# Nanobody mutations against a bacterial pyrophosphokinase

The target is bacterial 2-amino-4-hydroxy-6-hydroxymethyldihydropteridine pyrophosphokinase.

Target sequence: MVKCYIGVGSNIGDRQKNIFSAVGLINSIDDIDIKQCSRIYETKSCGYENQRDFFNGVMEIETSLSPEKLLSELKKIEKKMGRKKCVRWGPRVIDLDILFYGMKIIGGKQDLRIPHNELQNREFVLKPLVEIAPEFKHPVLKKTIKQIYGVLK

Starting nanobody, numbered sequentially along the chain: EVQLVESGGGLVQPGGSLRLSCAASGFTFNGFDKIGWVRRAPGKGEELVARIELFFGITYYADSVKGRFTISADISKNTAYLQMNSLRVEDTAVYYCARRARRRSSSRGLGIWGQGTLVTVSS

In silico complex, binder last:
């Protein structure tokens, strides 16, 4: 079993319900064991008058799935939640990202970049992550999440 | 010490009922737990007969017990239950409680397994 951190976000519809639904769908996957979740944080979207604020959180999981299969399962959940039966394609209601897969570094394949690209610059990822994993060491930066978050502030 | 303690097994006639209990000791169930009952009959492998996922309360039952067995949990009592009705001779097995029970037989969960409780169904 490998310890992983998954980012979750929503900015459309009932954002809290969307995040809780995604957490439950992930928990229902046989090879995934959720260890803890951060609180949900509200963050401003990029843009001027924005209004579509994101709700964001992070999950700590353990899994026997490979990075590729974990990504595939997360993408299935995004697709399942992002469609409305009675309308054309709508925007996605949930975003799920692999932030870390143990200490692995994966950079060669499209859509599968681990650690997640740019996470060190994103408060909406670091704030929930520091809540649940302050001492986790970033395998590339060689700093704990707490240290990375402290530099951003 | 972290453990699961099963109780409620025994000898019962076909058509009878039993209620199994699974109490957690040394830890508490949480909203992400997937608690299940696995049975092992003589000469057979392990079978996941029921599971409850506590986040949504979603249940799973093996086809062999569907309609006869009901799994439940009371988080406030730190206990899970298996109500077994209309018991048959083929339900004879040692029943184990598991914290992270998996539905697929090809892999074991990383769950905590208790000592088991014997259920014997015979006339």
């Amino acid at each position: 079993m490998v310890k992983c951190y998954i980012g979750v976000g929503s900015n459309i519809g009932d954002r809290q319900k969307n995040i809780f639904s995604a957490v439950g769908l992930i928990n229902s996957i046989d090879d995934i064991d959720i260890k803890q979740c951060s609180r949900i944080y509200e963050t401003k979207s990029c843009g001027y008058e924005n209004q579509r604020d994101f709700f964001n959180g992070v999950m700590e999981i353990e899994t026997s799935l490979s990075p590729e299969k974990l990504l595939s399962e997360l993408k299935k959940i995004e697709k399942k939640m992002g469609r409305k039966k009675c309308v054309r394609w709508g925007p996605r209601v949930i975003d799920l990202d692999i932030l870390f897969y143990g200490m692995k570094i994966i950079g060669g394949k499209q859509d599968l970049r681990i650690p997640h690209n740019e996470l060190q610059n994103r408060e909406f990822v670091l704030k929930p992550l520091v809540e649940i994993a302050p001492e986790f060491k970033h395998p590339v930066l060689k700093k704990t999440i707490k240290q990375i978050y402290g530099v951003l502030k | 010490e972290v453990q699961l303690v099963e109780s409620g097994g025994g000898l019962v006639q076909p058509g009878g009922s039993l209620r199994l209990s699974c109490a957690a000791s040394g830890f508490t169930f949480n909203g992400f737990d997937k608690i299940g009952w696995v049975r092992r009959a003589p000469g057979k492998g392990e079978e996941l007969v029921a599971r409850i996922e506590l986040f949504f309360g979603i249940t799973y039952y093996a086809d062999s017990v569907k309609g006869r067995f009901t799994i439940s949990a009371d988080i406030s009592k730190n206990t899970a239950y298996l109500q077994m009705n209309s018991l048959r001779v083929e339900d004879t097995a040692v029943y184990y409680c598991a914290r992270r029970a998996r539905r697929r037989s090809s892999s074991r969960g990383l769950g905590i397994w208790g000592q088991g409780t014997l259920v014997t169904v015979s006339s």

All structures and binding effects here are computed rather than measured, and they may be mistaken.

## Trial 1: Lys34 to Met

The starting nanobody is the first template. Its Lys34, in CDR1, rests against target Asn27 and hydrogen-bonds to the target backbone at Asn27, Ile29 and Ile32. Mutating it to Met is predicted to impair binding.

The variant has no reliable pose. Met is similar in length but lacks the ammonium group, which probably anchors the binder to backbone carbonyls where a target helix ends.

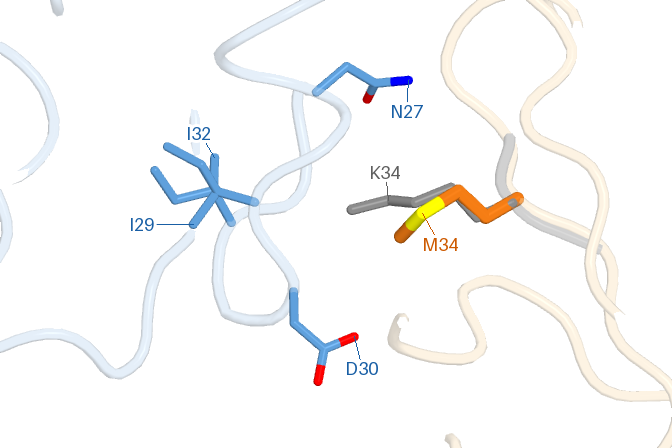
Lys34 to Met, overlaid on the template's pose, with the old side chain gray, the new one orange and target Asn27, Ile29, Asp30 and Ile32 blue. Each close-up shows one of several predicted models, with close polar atoms joined by dashes; a bond that most other predictions lack is treated as absent in the text.

## Trial 2: Arg100 to His

Binder Arg100, in CDR3, forms a salt bridge with target Asp33 but also sits near the positive target Lys35. The His variant is modelled as neither stronger nor weaker than the template, which stays unchanged.

His100 only grazes target Asp33. Relief from charge repulsion may offset the lost salt bridge.

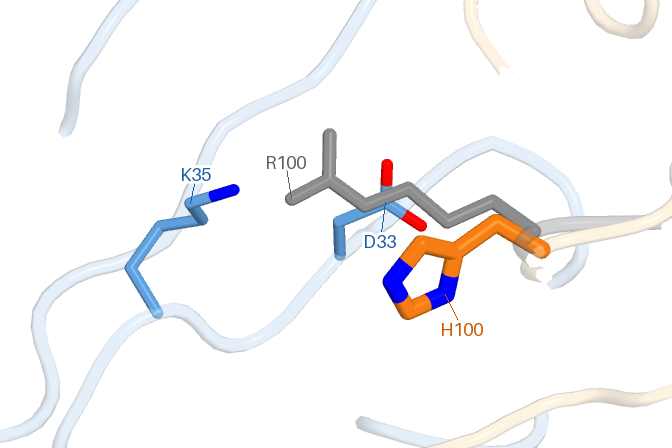
Arg100 to His beside target Asp33 and Lys35.

## Trial 3: Phe32 to Ser

Binder Phe32, in CDR1, lies against target Asn27, Ile34 and Cys37, and its backbone hydrogen-bonds to Asn27. Ser here is predicted to disfavor complex formation.

The complex cannot be modelled with confidence. A small polar side chain probably leaves bare the partly hydrophobic patch that the ring covers.

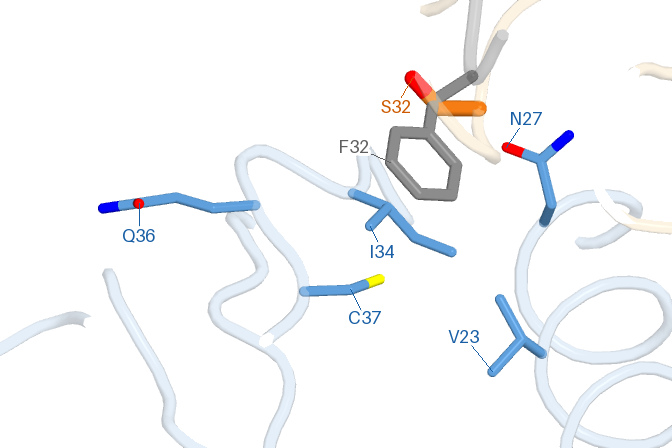
Phe32 to Ser near target Asn27, Ile34 and Cys37.

## Trial 4: Arg100 to Asn

Binder Arg100, paired with target Asp33 and close to target Lys35, now becomes Asn. This binder is a weaker predicted hit than the template.

No dependable pose emerges. Since His is tolerated, loss of charge alone is an unlikely cause, and Asn may simply be too small for the site.

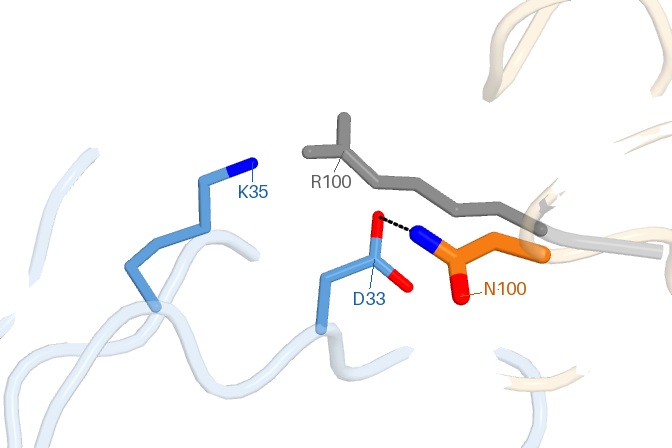
Arg100 to Asn beside target Asp33 and Lys35.

## Trial 5: Lys34 to Ser

Ser replaces binder Lys34, the hydrogen-bond donor to the target backbone at Asn27, Ile29 and Ile32. The computed affinity trails that of the template.

The binder's placement is again uncertain. Ser can donate a hydrogen bond but is short and neutral. Together with Met, it suggests that the site needs both reach and a charged donor.

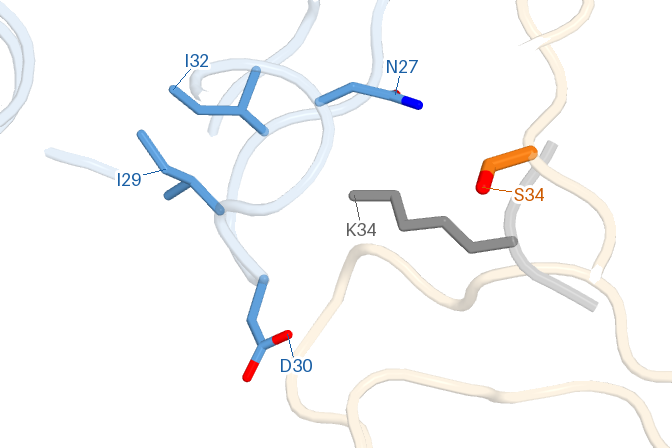
Lys34 to Ser with target Asn27, Ile29, Asp30 and Ile32.

## Trial 6: Leu110 to Phe

Binder Leu110, in CDR3, touches target Met1. Mutating it to Phe has no clear effect on predicted binding, so the template keeps Leu.

Phe110 touches the same residue. This contact with the target's N-terminus appears to accept either hydrophobic side chain.

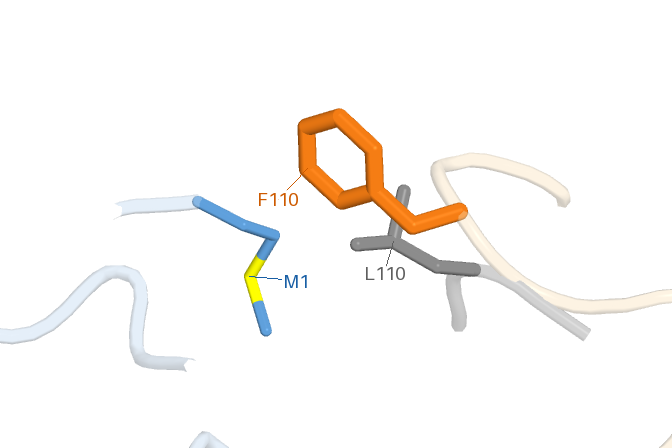
Leu110 to Phe next to target Met1.

## Trial 7: Glu53 to Gln

Binder Glu53, in CDR2, hydrogen-bonds to target Asn27. The Gln variant is predicted to bind about as well as the template and is not carried forward.

Gln53 keeps that bond, packs against target Asn27 and adds a hydrogen bond to target Ser28. Binder Phe55 loses target Val23 and Gly24, while binder Phe56 picks up Val23. The gains and losses may cancel, and the negative charge seems dispensable.

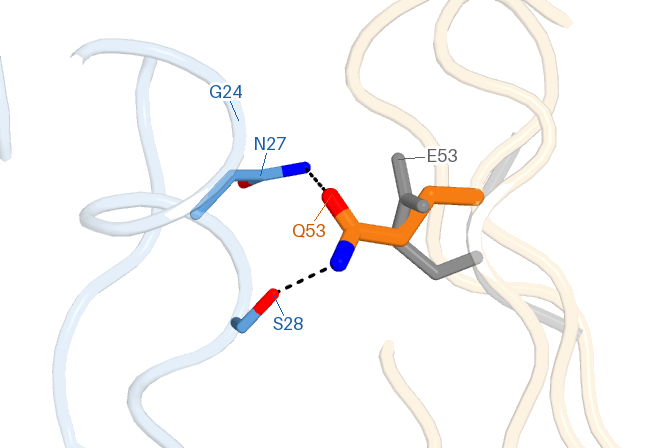
Glu53 to Gln with target Gly24, Asn27 and Ser28.

## Trial 8: Gly31 to Arg

Binder Gly31, in CDR1, has no consistent contact with the target. Arg here is predicted to favor complex formation strongly, and the variant becomes the template.

Arg31 itself only brushes target Cys37. Binder Phe32, Glu53 and Phe56 gain contacts with target Lys35, Gly24 and Phe20, respectively, while binder Phe55 and Phe56 leave Gly24. So light a direct contact hardly explains the gain. Replacing a flexible glycine may steady the loop that carries Phe32.

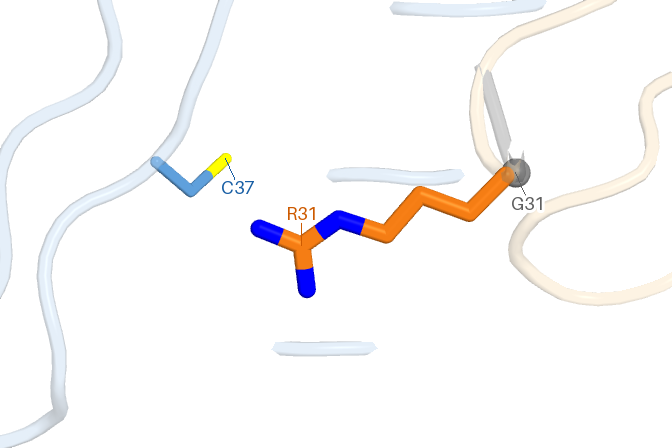
Gly31 to Arg near target Cys37.

## Trial 9: Phe32 to Gly

In the new template, binder Phe32 lies along the target strand from Ile34 to Cys37 and keeps its backbone bond to target Asn27. With Gly here, the binder is a far weaker predicted hit.

No trustworthy pose is found. Removing the ring probably strips away central packing and may also loosen CDR1.

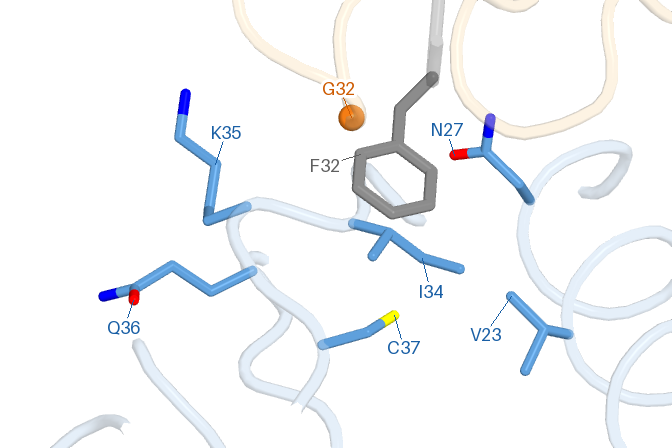
Phe32 to Gly with target Asn27 and the strand from Ile34 to Cys37.

## Trial 10: Arg103 to Leu

Binder Arg103, in CDR3, leans on target Asp30 and hydrogen-bonds to it through the binder backbone. The predicted affinity with Leu falls far below the template's.

Leu103 keeps both interactions, so the local contacts do not explain the drop. Among shifts elsewhere, binder Arg51 loses a hydrogen bond to the backbone of target Ser28. Arg103 may supply longer-range attraction to the target's acidic Asp30 and Asp31.

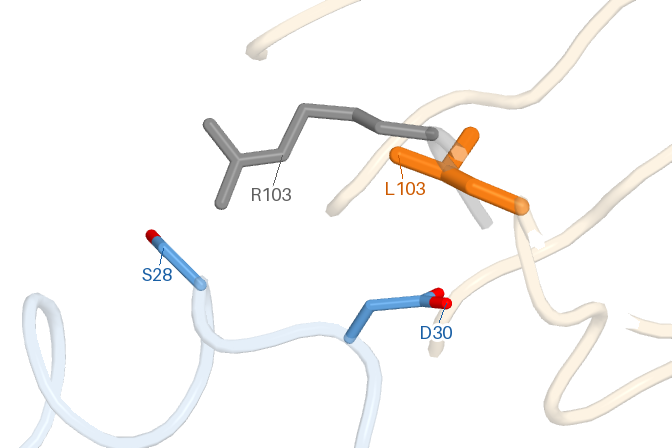
Arg103 to Leu beside target Ser28 and Asp30.

## Trial 11: Ala101 to Pro

Binder Ala101, in CDR3, makes no lasting target contact. Mutating it to Pro improves predicted binding, and Pro101 joins Arg31 in the template.

Pro101 just skims target Asp30, and binder Phe32 loses its contact with target Lys35. The benefit may come from proline restricting the backbone and holding the neighboring arginines toward the target's aspartates.

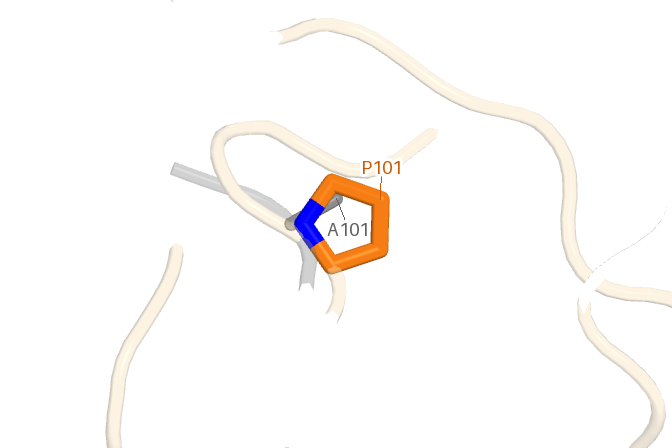
Ala101 to Pro, with no target residue near enough to be drawn.

## Trial 12: Ile58 to Thr

Binder Ile58, in CDR2, sits against Gly24 and Leu25 on the target helix. The Thr variant is modelled as a much weaker binder than the template.

Thr58 makes no steady contact with the target. Binder Glu53 moves its hydrogen bond from target Asn27 to Ser28, and binder Arg51 loses its bond to the Ser28 backbone. The shorter, more polar side chain probably cannot maintain hydrophobic packing on the helix.

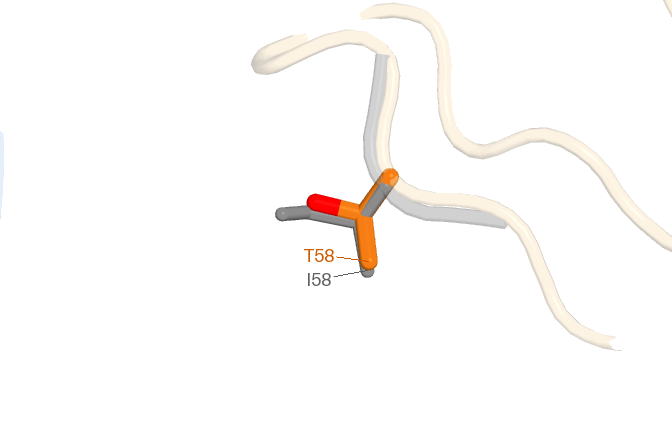
Ile58 to Thr, with the old binder overlaid on the new pose and no target residue close enough to show.

## Trial 13: Phe55 to Ser

Binder Phe55, in CDR2, covers target Phe20 and Val23. Ser here is predicted to disfavor complex formation strongly.

Ser55 makes only glancing contact with target Val23, Gly24 and Asn27, and binder Phe56 loses target Lys17. A new salt bridge from binder Lys34 to target Asp33 apparently cannot make up for the lost hydrophobic cover.

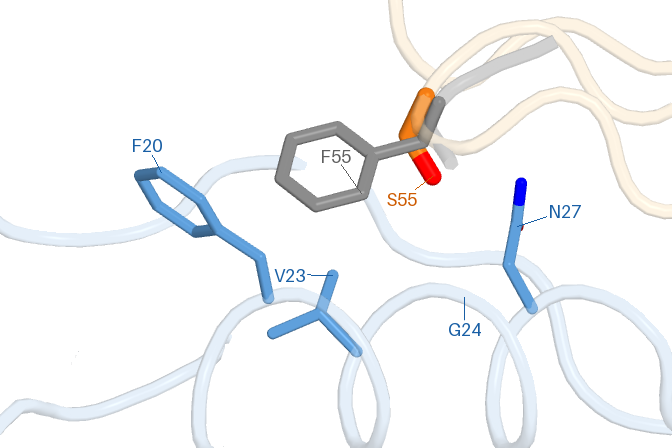
Phe55 to Ser with target Phe20, Val23, Gly24 and Asn27.

## Trial 14: Phe32 to Leu

Binder Phe32 now contacts target Asn27, Ile34 and Cys37, with its backbone bonded to Asn27. The binder with Leu is a far weaker predicted hit than the template.

Leu32 reaches target Ile34 and Gln36 but loses Cys37 and both interactions with Asn27. Taken with Ser and Gly, this suggests that the site needs the ring's size and flat shape as well as its hydrophobicity.

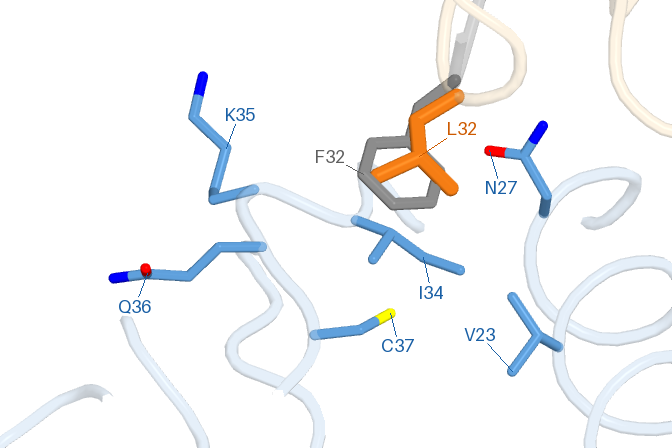
Phe32 to Leu among target Asn27, Ile34, Gln36 and Cys37.

## Trial 15: Arg31 to Gly

Binder Arg31, in light contact with target Cys37, reverts to Gly. The expected affinity trails the template's by a wide margin.

Gly31 has no stable target contact, and binder Glu53 and Phe56 lose target Gly24 and Lys17, respectively. Arg31 thus still matters with Pro101 present, probably indirectly. With only Gly and Arg compared, loop stiffness and charge cannot be separated.

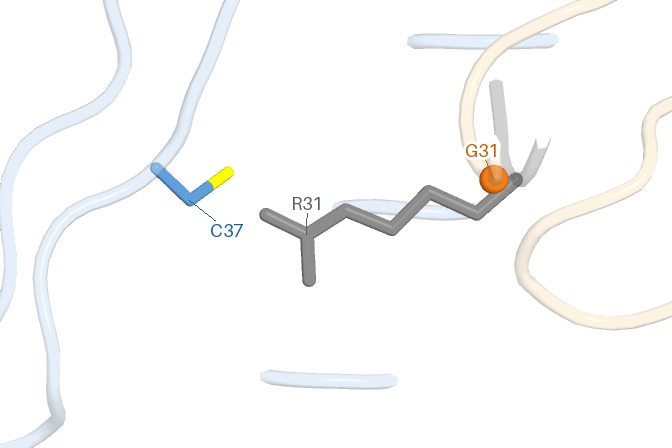
Arg31 to Gly near target Cys37.

## Trial 16: Phe56 to Pro

Binder Phe56, in CDR2, lies across target Lys17, Phe20 and Ser21. Mutating it to Pro is predicted to impair binding.

Pro56 loses those contacts and scarcely reaches target Gly24. Binder Arg51 loses its bond to the backbone of target Ser28, and binder Glu53 swaps target Asn27 for Ser28 as its hydrogen-bond partner. Proline probably covers too little of the helix and may also reshape CDR2.

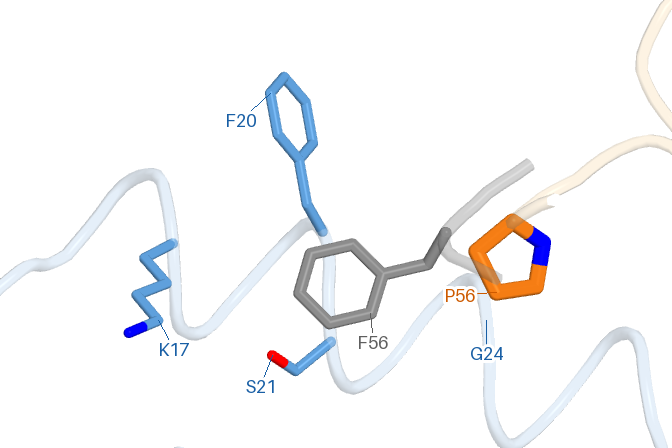
Phe56 to Pro with target Lys17, Phe20, Ser21 and Gly24.

## Final design

The best design carries Gly31 to Arg and Ala101 to Pro. It has a confidently modelled interface and is predicted to bind far better than the starting nanobody.

Final sequence: EVQLVESGGGLVQPGGSLRLSCAASGFTFNRFDKIGWVRRAPGKGEELVARIELFFGITYYADSVKGRFTISADISKNTAYLQMNSLRVEDTAVYYCARRPRRRSSSRGLGIWGQGTLVTVSS

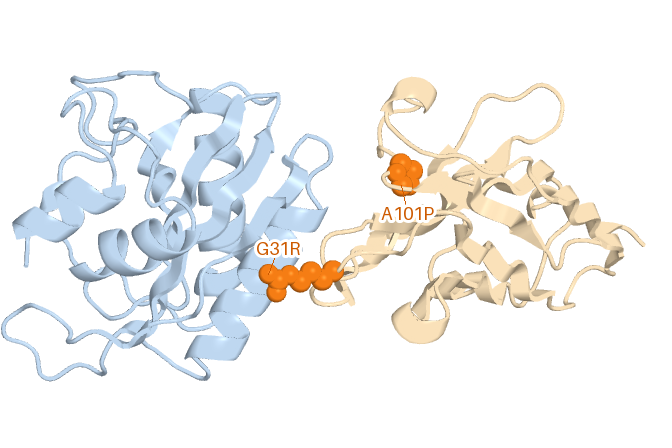
The final complex, with the target pale blue, the binder pale orange and the side chains from Gly31 to Arg and Ala101 to Pro as orange spheres.

## What this target wants from a binder

The predictions favor large hydrophobic side chains against the target's helix and strand. Binder Phe32 covers target Asn27, Ile34 and Cys37, while binder Phe55, Phe56 and Ile58 cover the helix face between target Lys17 and Leu25.

Around the target's acidic loop, they favor long, positive side chains. Binder Lys34 bonds to the target backbone, and binder Arg103 sits by target Asp30. Binder Arg51 and Arg102 form salt bridges with target Asp30 and Asp31, though neither is tested by mutation. Binder Arg31 and Pro101 are favored despite minimal contact, possibly because they steady the loops.

In the starting binder, His100, Gln53 and Phe110 are each tolerated without benefit. The predictions argue against shrinking the hydrophobic anchors, neutralizing Lys34 or Arg103, placing Asn at position 100, or returning Gly to position 31.